The target is UniProt Q0ATU2, recognizable from its sequence as the protein subunit of a bacterial ribonuclease P.

Target sequence: MLDKKARIRTSREYRNVFEKGKRLSGRFLIIYYVENALDNNRFGFITNKKIGMAVIRNRIKRQLRAIVREYQGQVKNKHDIVLVARAGIGKSSFEGMEKDYIAIMKKAGLFARNANKID

The site considered here spans helices, strands and loops, with many arginines and lysines set among hydrophobic side chains. The binder is an antibody Fv that begins without a reliably predicted pose on the target.

Starting sequences: VH: QVQLVQSGAEVKKPGASVKVSCKASGYTFTSYDINWVRQATGQGLEWMGWMNPYSGNTGYAQKFQGRVTMTRNTSISTAYMELSSLRSEDTAVYYCARDLSYYQTSYFDYWGQGTTVTVSS VL: QSVLTQPPSVSAAPGQKVTISCSGSSSNIGDNYVSWYQQLPGTAPKLLIYDNDKRPSGIPDRFSGSKSGTSATLGITGLQTGDEADYYCGTWDSSLSAEYVFGGGTKLTVL

Folding the sequences together gives this model.
């Protein structure tokens, strides 16, 4: 459940993640992440015009939000995390995006133990 | 308090176009999508598309692709829906609705009062 | 017909409970949050339930929602004559180029 407080909303907040955060690339996604001073995580999503038409970009954002929601309880707290869709993501499946997200988040050390196991 | 106030009723002939306006107040206009939904008399709700007031980007239902255009003027916090090549089947009440664009949670929390469009010869 | 299937009508006496079902598929109800809208006669729809089971401010707790698999349910307890309306479920559908879809609507009659 990504409520309003779990969203990165302002240009300043996004800039902070890009300027001060770490960056990891996957097949379809890039993540930027940095510790925050909150008691919760915040997520941001970027799909640019190079991904495709607005319908496609909106679908990809909704799919990425679904993936993040599914695993948000396994994400270590106090991080701002921005997901950037790579140009080839429009040809990926939901399962492909999900696997890429899991792999990146594990590599970043942002998942708790047993992240491969969903209750 | 959030309000969406729509333009008045329209009577059109087949083949004409109609442009309905939706003026937003009580919130930051560019932070929420505007959706358009219509309802023919005695019928259910039919989603037509969304428009992002920040970017101007749109997504249209396939049924209306090629006939509908959704736009905005951010300086007056107003969204527009234009439907062309009108037919009698387009007779309906047209609503604008605010989309709280959370993650998978697109839902319409505030609605305009509706605009009746009648298409008759 | 509608991508989301609702019974065309339901009825119950004042004070009773009623449920309204909404059946879909994995690409809509299965993958996405469900909302419910109330449309009183002659008025615009009003958001009643969002995110499957949450109520906006001002909606009494006798309205409830739930989701299981590809089905959603609206529950109304303590029925009042003012609840007589059309009720619509709605959700995003990934199989239709990311289109929003409504159920066909259910007319609630309070006898």
């Amino acid at each position: 459940m990504l409520d309003k407080k779990a969203r990165i909303r302002t240009s300043r907040e996004y800039r902070n993640v890009f300027e001060k955060g770490k960056r990891l690339s996957g097949r379809f996604l890039i993540i930027y992440y940095v510790e925050n001073a909150l008691d919760n995580n915040r997520f941001g999503f970027i799909t640019n015009k190079k991904i495709g038409m607005a319908v496609i970009r909106n679908r990809i954002k909704r799919q990425l939000r679904a993936i993040v929601r599914e695993y948000q309880g396994q994400v270590k707290n106090k991080h701002d995390i921005v997901l950037v869709a790579r140009a080839g993501i429009g040809k990926s499946s939901f399962e492909g995006m999900e696997k890429d997200y899991i792999a990146i988040m594990k590599k970043a050390g942002l998942f708790a133990r047993n992240a491969n196991k969903i209750d | 308090q959030v309000q969406l106030v729509q333009s008045g009723a329209e009577v059109k002939k087949p083949g004409a176009s109609v442009k309905v306006s939706c003026k937003a107040s009580g919130y930051t206009f560019t932070s929420y999508d505007i959706n358009w939904v219509r309802q023919a008399t005695g019928q259910g709700l039919e989603w037509m598309g969304w428009m992002n007031p920040y970017s101007g980007n749109t997504g249209y239902a396939q049924k209306f692709q090629g006939r509908v255009t959704m736009t905005r003027n951010t300086s007056i916090s107003t969204a527009y829906m234009e439907l062309s090549s009108l037919r009698s089947e387009d007779t309906a009440v047209y609503y604008c609705a605010r989309d709280l664009s959370y993650y998978q949670t697109s839902y319409f929390d505030y609605w305009g009062q509706g605009t009746t469009v009648t298409v008759s010869s | 017909q509608s991508v989301l299937t609702q019974p065309p009508s339901v009825s119950a006496a004042p004070g009773q409970k009623v449920t309204i079902s909404c059946s879909g598929s994995s690409s809509n109800i299965g993958d996405n949050y469900v909302s419910w809208y109330q449309q009183l006669p002659g008025t615009a729809p009003k958001l009643l339930i969002y995110d499957n089971d949450k109520r906006p401010s001002g909606i009494p707790d006798r309205f409830s929602g739930s989701k299981s698999g590809t089905s959603a349910t609206l529950g109304i307890t303590g029925l009042q004559t003012g609840d007589e309306a059309d009720y619509y479920c709605g959700t995003w559908d990934s199989s239709l180029s990311a289109e929003y879809v409504f159920g066909g609507g259910t007319k609630l009659t309070v006898l």

Binder residues carry H: for the heavy chain or L: for the light chain, while target residues have no prefix. Numbering runs sequentially along each chain. All structures and outcomes here are computed, and none has been checked by experiment.

## Mutant 1

Does H:Q104E/H:S106P outperform the baseline, here the starting design? No, the two are predicted to fare equally poorly. An acid and a backbone-restricting proline in CDR-H3 still give no dependable pose, so there are no contacts to interpret.

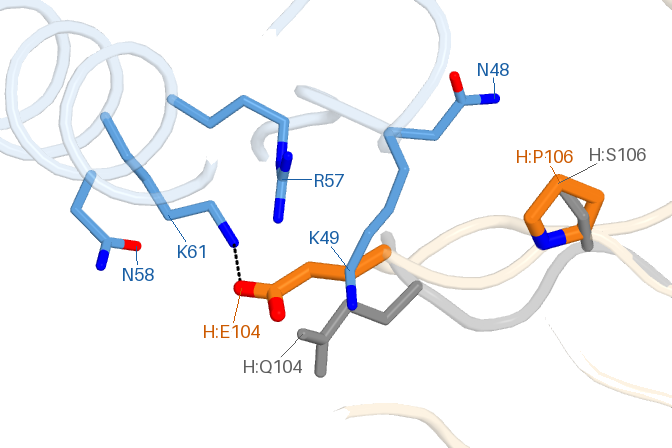
H:Q104E/H:S106P near target Asn48, Lys49 and Arg57, with the old binder overlaid on the new pose, old side chains gray, new ones orange and target residues blue. Here and below, any dashes link polar atoms that lie close in one sampled model; only those that persist from model to model count as bonds in the text.

## Mutant 2

Is it true that H:S101A/H:Q104E costs the binder some binding? No, predicted binding stays as poor as before. Removing a hydroxyl from CDR-H3 while adding the same acid leaves the placement uncertain.

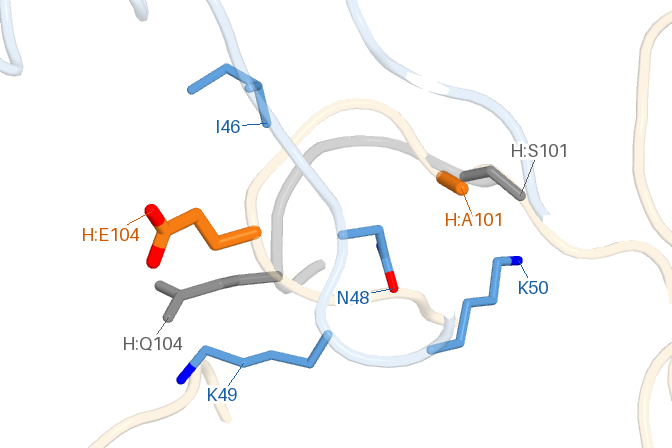
Overlay of H:S101A/H:Q104E near target Ile46, Asn48, Lys49 and Lys50.

## Mutant 3

Would you expect H:Q104E/L:K54E to bind more or less avidly than the baseline? Neither, as the prediction is just as weak. Making CDR-H3 and CDR-L2 more negative complements a basic target in principle, yet no convincing pose emerges.

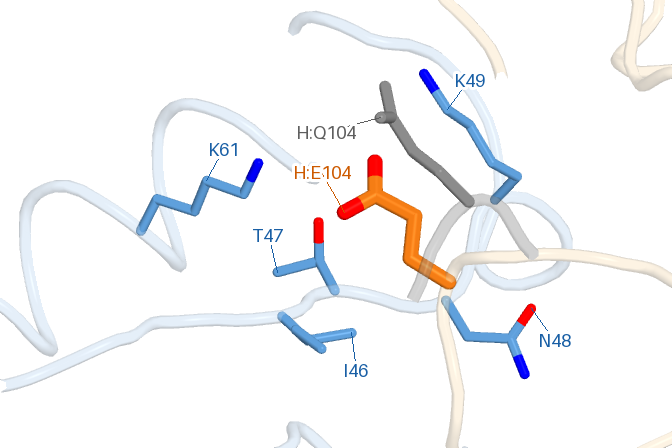
Overlay of H:Q104E near target Ile46, Asn48, Lys49 and Lys61.

## Mutant 4

Is H:N57Y/H:L100Y an upgrade? Yes, it is predicted to be a large one, and it becomes the baseline.

The binder now has a defined pose. In CDR-H2, H:Tyr57 rests against Phe28, Gly88 and Lys91, offering a broader surface than asparagine. In CDR-H3, H:Tyr100 only grazes Arg23 and Tyr32, though it might help shape its loop. The substitutions arrive together, so neither can claim the gain alone.

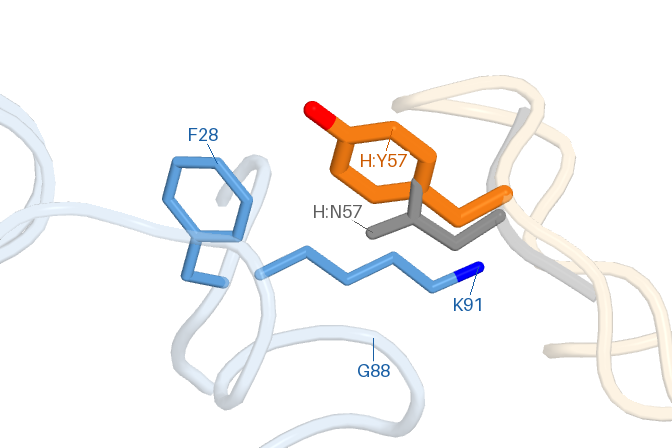
Overlay of H:N57Y beside target Phe28, Gly88 and Lys91.

## Mutant 5

If H:S31G/H:Q104E/H:Y110V were built, would it beat the baseline? Probably not; they are predicted to be even.

In CDR-H1, H:Ser31 hydrogen-bonds to Arg23 and Ser25 through backbone, and glycine does likewise. H:Gln104 leans on Ile46, whereas glutamate merely brushes Ile46 and Asn48. Neither residue at H:110 makes lasting contact. Elsewhere, H:Thr105 gains a backbone hydrogen bond to Asn48, while H:Trp50 leaves Gly88.

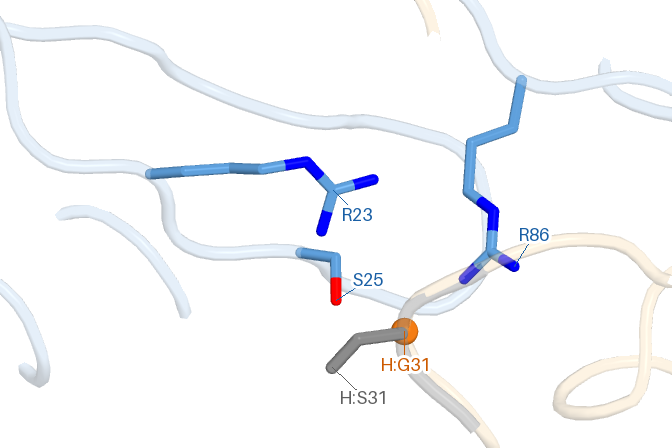
H:S31G beside target Arg23, Ser25 and Arg86.

## Mutant 6

What does H:Y57N/H:Y100T/H:Q104E do to complex formation? It is predicted to disfavor it strongly.

The defined pose disappears, along with the contacts of both tyrosines and the packing of H:Gln104 on Ile46. Since mutant 5 tolerates H:Q104E, losing one or both rings is the likelier cause.

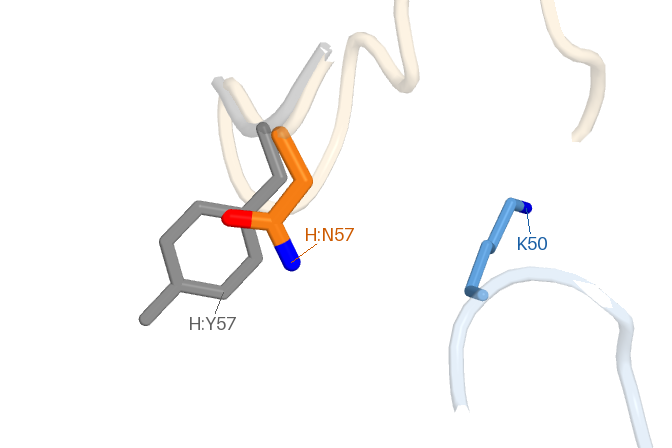
Overlay of H:Y57N with target Lys50.

## Mutant 7

Does H:S31G alone outperform the baseline? No, they are predicted to perform alike. The backbone hydrogen bond to Arg23 survives, while the one to Ser25 and the contact of H:Trp50 with Gly88 drop away. The serine side chain appears dispensable.

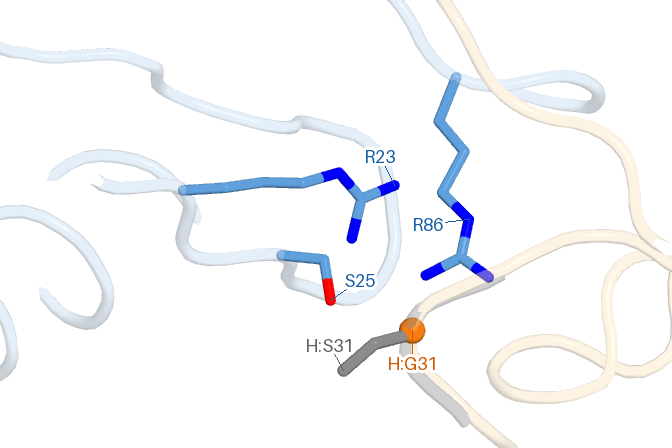
H:S31G with target Arg23, Ser25 and Arg86.

## Mutant 8

Would H:S31G/H:Q104E/L:D31T sacrifice some binding? No, predicted binding is retained.

H:Gly31 keeps the bond to Arg23 but not Ser25, and H:Glu104 lightly touches Ile46 and Asn48. In CDR-L1, threonine replaces the salt bridge from L:Asp31 to Lys49 with a hydrogen bond and preserves the backbone bond, which may cushion the loss of charge.

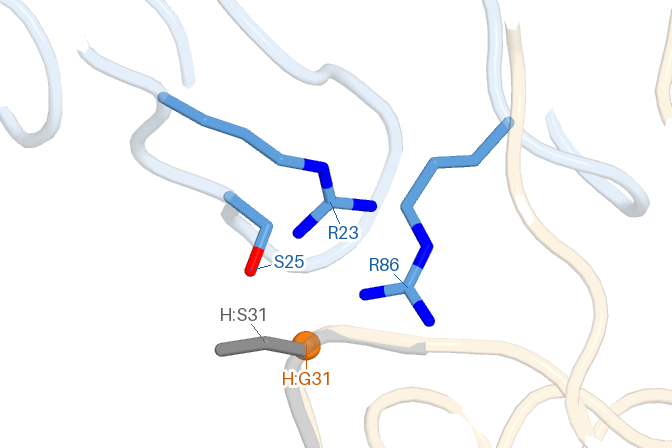
H:S31G near target Arg23, Ser25 and Arg86.

## Mutant 9

Does H:Y57D/H:S101D bind less or more avidly than the baseline? More avidly, by prediction, and it becomes the new baseline.

H:Ser101 offers only a backbone hydrogen bond to Tyr32. H:Asp101 keeps it, nestles against Ile30 and Val84, hydrogen-bonds to Asn48 and forms a salt bridge with Lys50. A short acid seems well suited to this spot, although the substitution is not tested alone. H:Asp57 retains Gly88 but gives up packing on Phe28 and Lys91, so a ring there is not essential in this background.

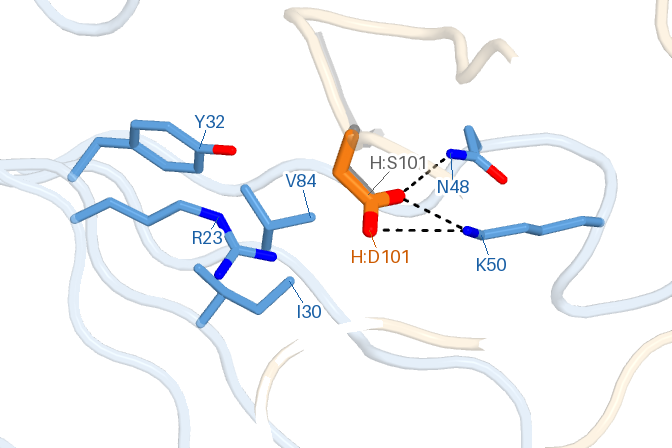
H:S101D among target Ile30, Tyr32, Asn48, Lys50 and Val84.

## Mutant 10

Is H:Q104E/L:K54R/L:L96P/L:S97N an upgrade? No, the prediction makes it more of a sidegrade.

L:Arg54 adds a salt bridge to Glu19 but, like the lysine, sits near the positive Arg15. H:104 still skims Ile46 and Asn48, and L:96 and L:97 in CDR-L3 remain without steady contact. New links also join H:Asp57 to Lys91, H:Ser106 to Lys50 and L:Tyr50 to Glu19. The contacts do not explain why no gain follows.

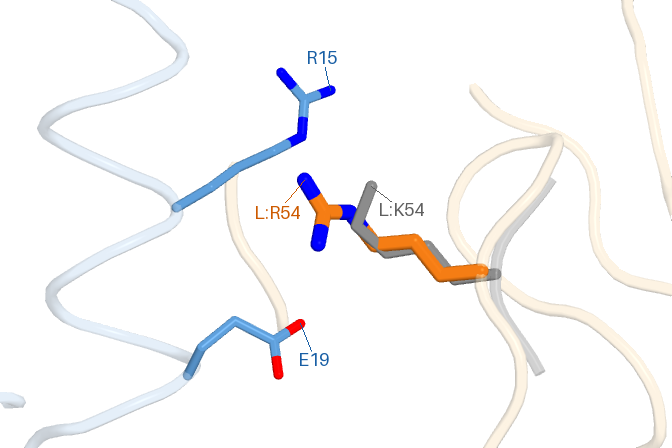
L:K54R beside target Arg15 and Glu19.

## Mutant 11

Assuming H:Y100L/H:D101S/H:Q104E were made, would it beat the baseline? Probably not; it is predicted to fall far short.

H:Ser101 holds on to Tyr32 but loses Ile30, Val84, Asn48 and Lys50, and neighboring H:Tyr102 lets go of Arg15 and Glu19. The faint contacts at H:100 and H:104 are unchanged. This points toward the missing aspartate, though the leucine could also unsettle the loop.

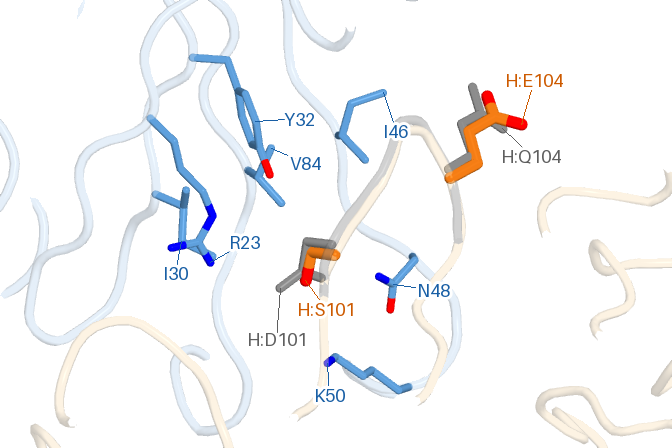
H:D101S/H:Q104E among target Ile30, Tyr32, Ile46, Asn48, Lys50 and Val84.

## Mutant 12

How does L:S94D affect complex formation? It is predicted to leave it about the same.

This CDR-L3 position still lies against Lys49, and the acid adds salt bridges to Lys49 and Arg57. However, L:Asp31 loses its salt bridge and backbone hydrogen bond to Lys49, suggesting that one interaction is traded for another.

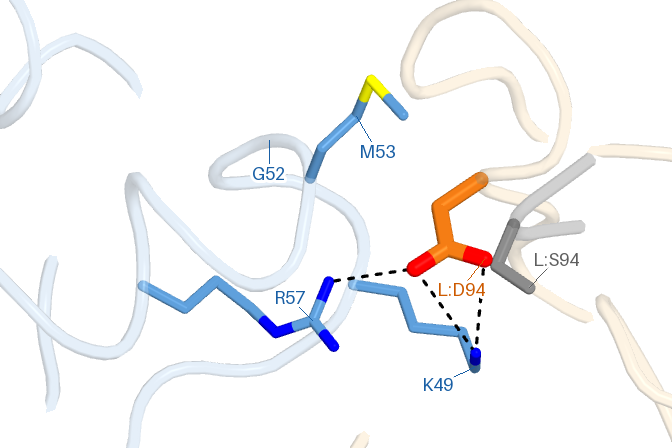
L:S94D beside target Lys49, Gly52, Met53 and Arg57.

## Mutant 13

Does H:S31G/L:K54R/L:S94D outperform the baseline? No, their predicted binding is similar.

L:Asp94 pairs with Lys49 and Arg57, and L:Arg54 reaches Glu19 while staying near Arg15. H:Asp33 gains a salt bridge to Lys50, and H:Gln104 and L:Trp92 settle against Ile46 and Lys49, respectively. Losses may offset this: H:Gly31 lacks the bond to Ser25, H:Asp101 leaves Ile30, and L:Asp31 drops its backbone bond to Lys49.

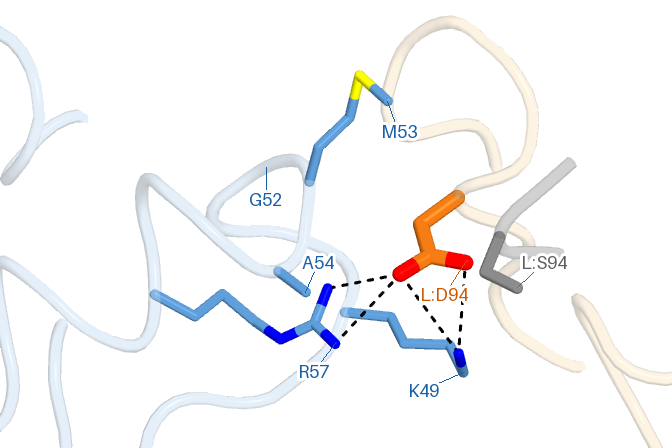
L:S94D near target Lys49, Met53, Ala54 and Arg57.

## Mutant 14

Is it true that L:N32T/L:S94D costs some binding? No, predicted binding improves slightly, and both substitutions are kept.

In CDR-L1, L:Asn32 hardly reaches Lys49, whereas threonine packs against it, plausibly helped by its methyl group. L:Asp94 again bridges to Lys49 and Arg57, while L:Asp31 loses its backbone bond but keeps its salt bridge. H:Gln104 and L:Trp92 gain the same packing as in mutant 13. Since L:S94D alone is neutral, threonine appears to tip the balance, at least alongside that acid.

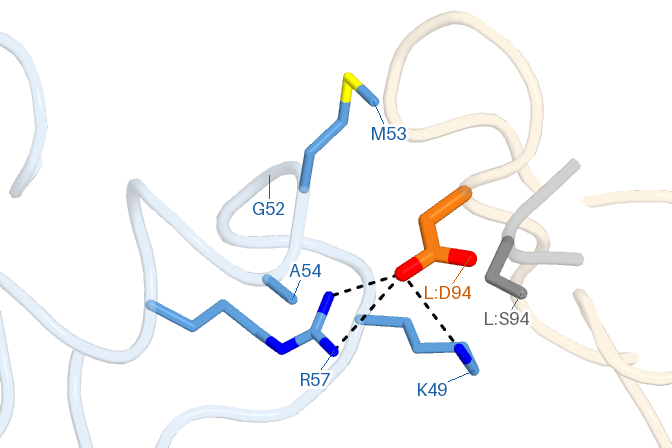
L:S94D with target Lys49, Gly52, Met53, Ala54 and Arg57.

## What the target favors

Mutant 14 is the best design overall, with a confidently modelled interface and far better predicted binding than the start. It carries H:N57D/H:L100Y/H:S101D/L:N32T/L:S94D.

Final sequences: VH: QVQLVQSGAEVKKPGASVKVSCKASGYTFTSYDINWVRQATGQGLEWMGWMNPYSGDTGYAQKFQGRVTMTRNTSISTAYMELSSLRSEDTAVYYCARDYDYYQTSYFDYWGQGTTVTVSS VL: QSVLTQPPSVSAAPGQKVTISCSGSSSNIGDTYVSWYQQLPGTAPKLLIYDNDKRPSGIPDRFSGSKSGTSATLGITGLQTGDEADYYCGTWDDSLSAEYVFGGGTKLTVL

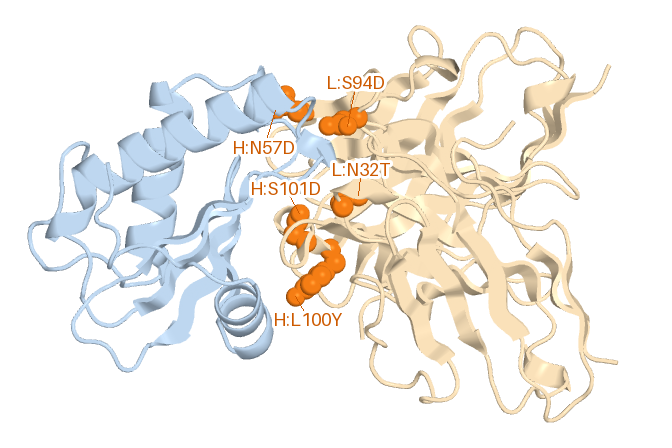
The final complex, with the target pale blue, the binder pale orange and side chains that differ from the start as orange spheres.

The predictions favor short acids placed against particular basic residues, supported by close packing. CDR-H3 is central: H:Asp99 and H:Asp101 pair with Lys50, while the rings of H:Tyr102 and H:Tyr103 cover the helix around Arg15. H:Asp33 pairs with Arg86, L:Asp51 pairs with Arg15, and the aromatic H:Trp50 and H:Tyr54 lie against the loops around Gly88 and Arg27. Around Lys49, the favored arrangement combines the acids L:Asp31 and L:Asp94 with packing from L:Thr32 and L:Trp92.

Tyrosine at H:100 accompanies every improvement despite its light contact, and H:57 can be tyrosine or, alongside H:Asp101, aspartate. The substitutions tried at H:31, H:104, H:110, L:31, L:54, L:96 and L:97 appear to matter little. The predictions argue against removing H:Tyr100 together with H:Tyr57 or H:Asp101, and against relying on extra negative charge or additional salt bridges alone.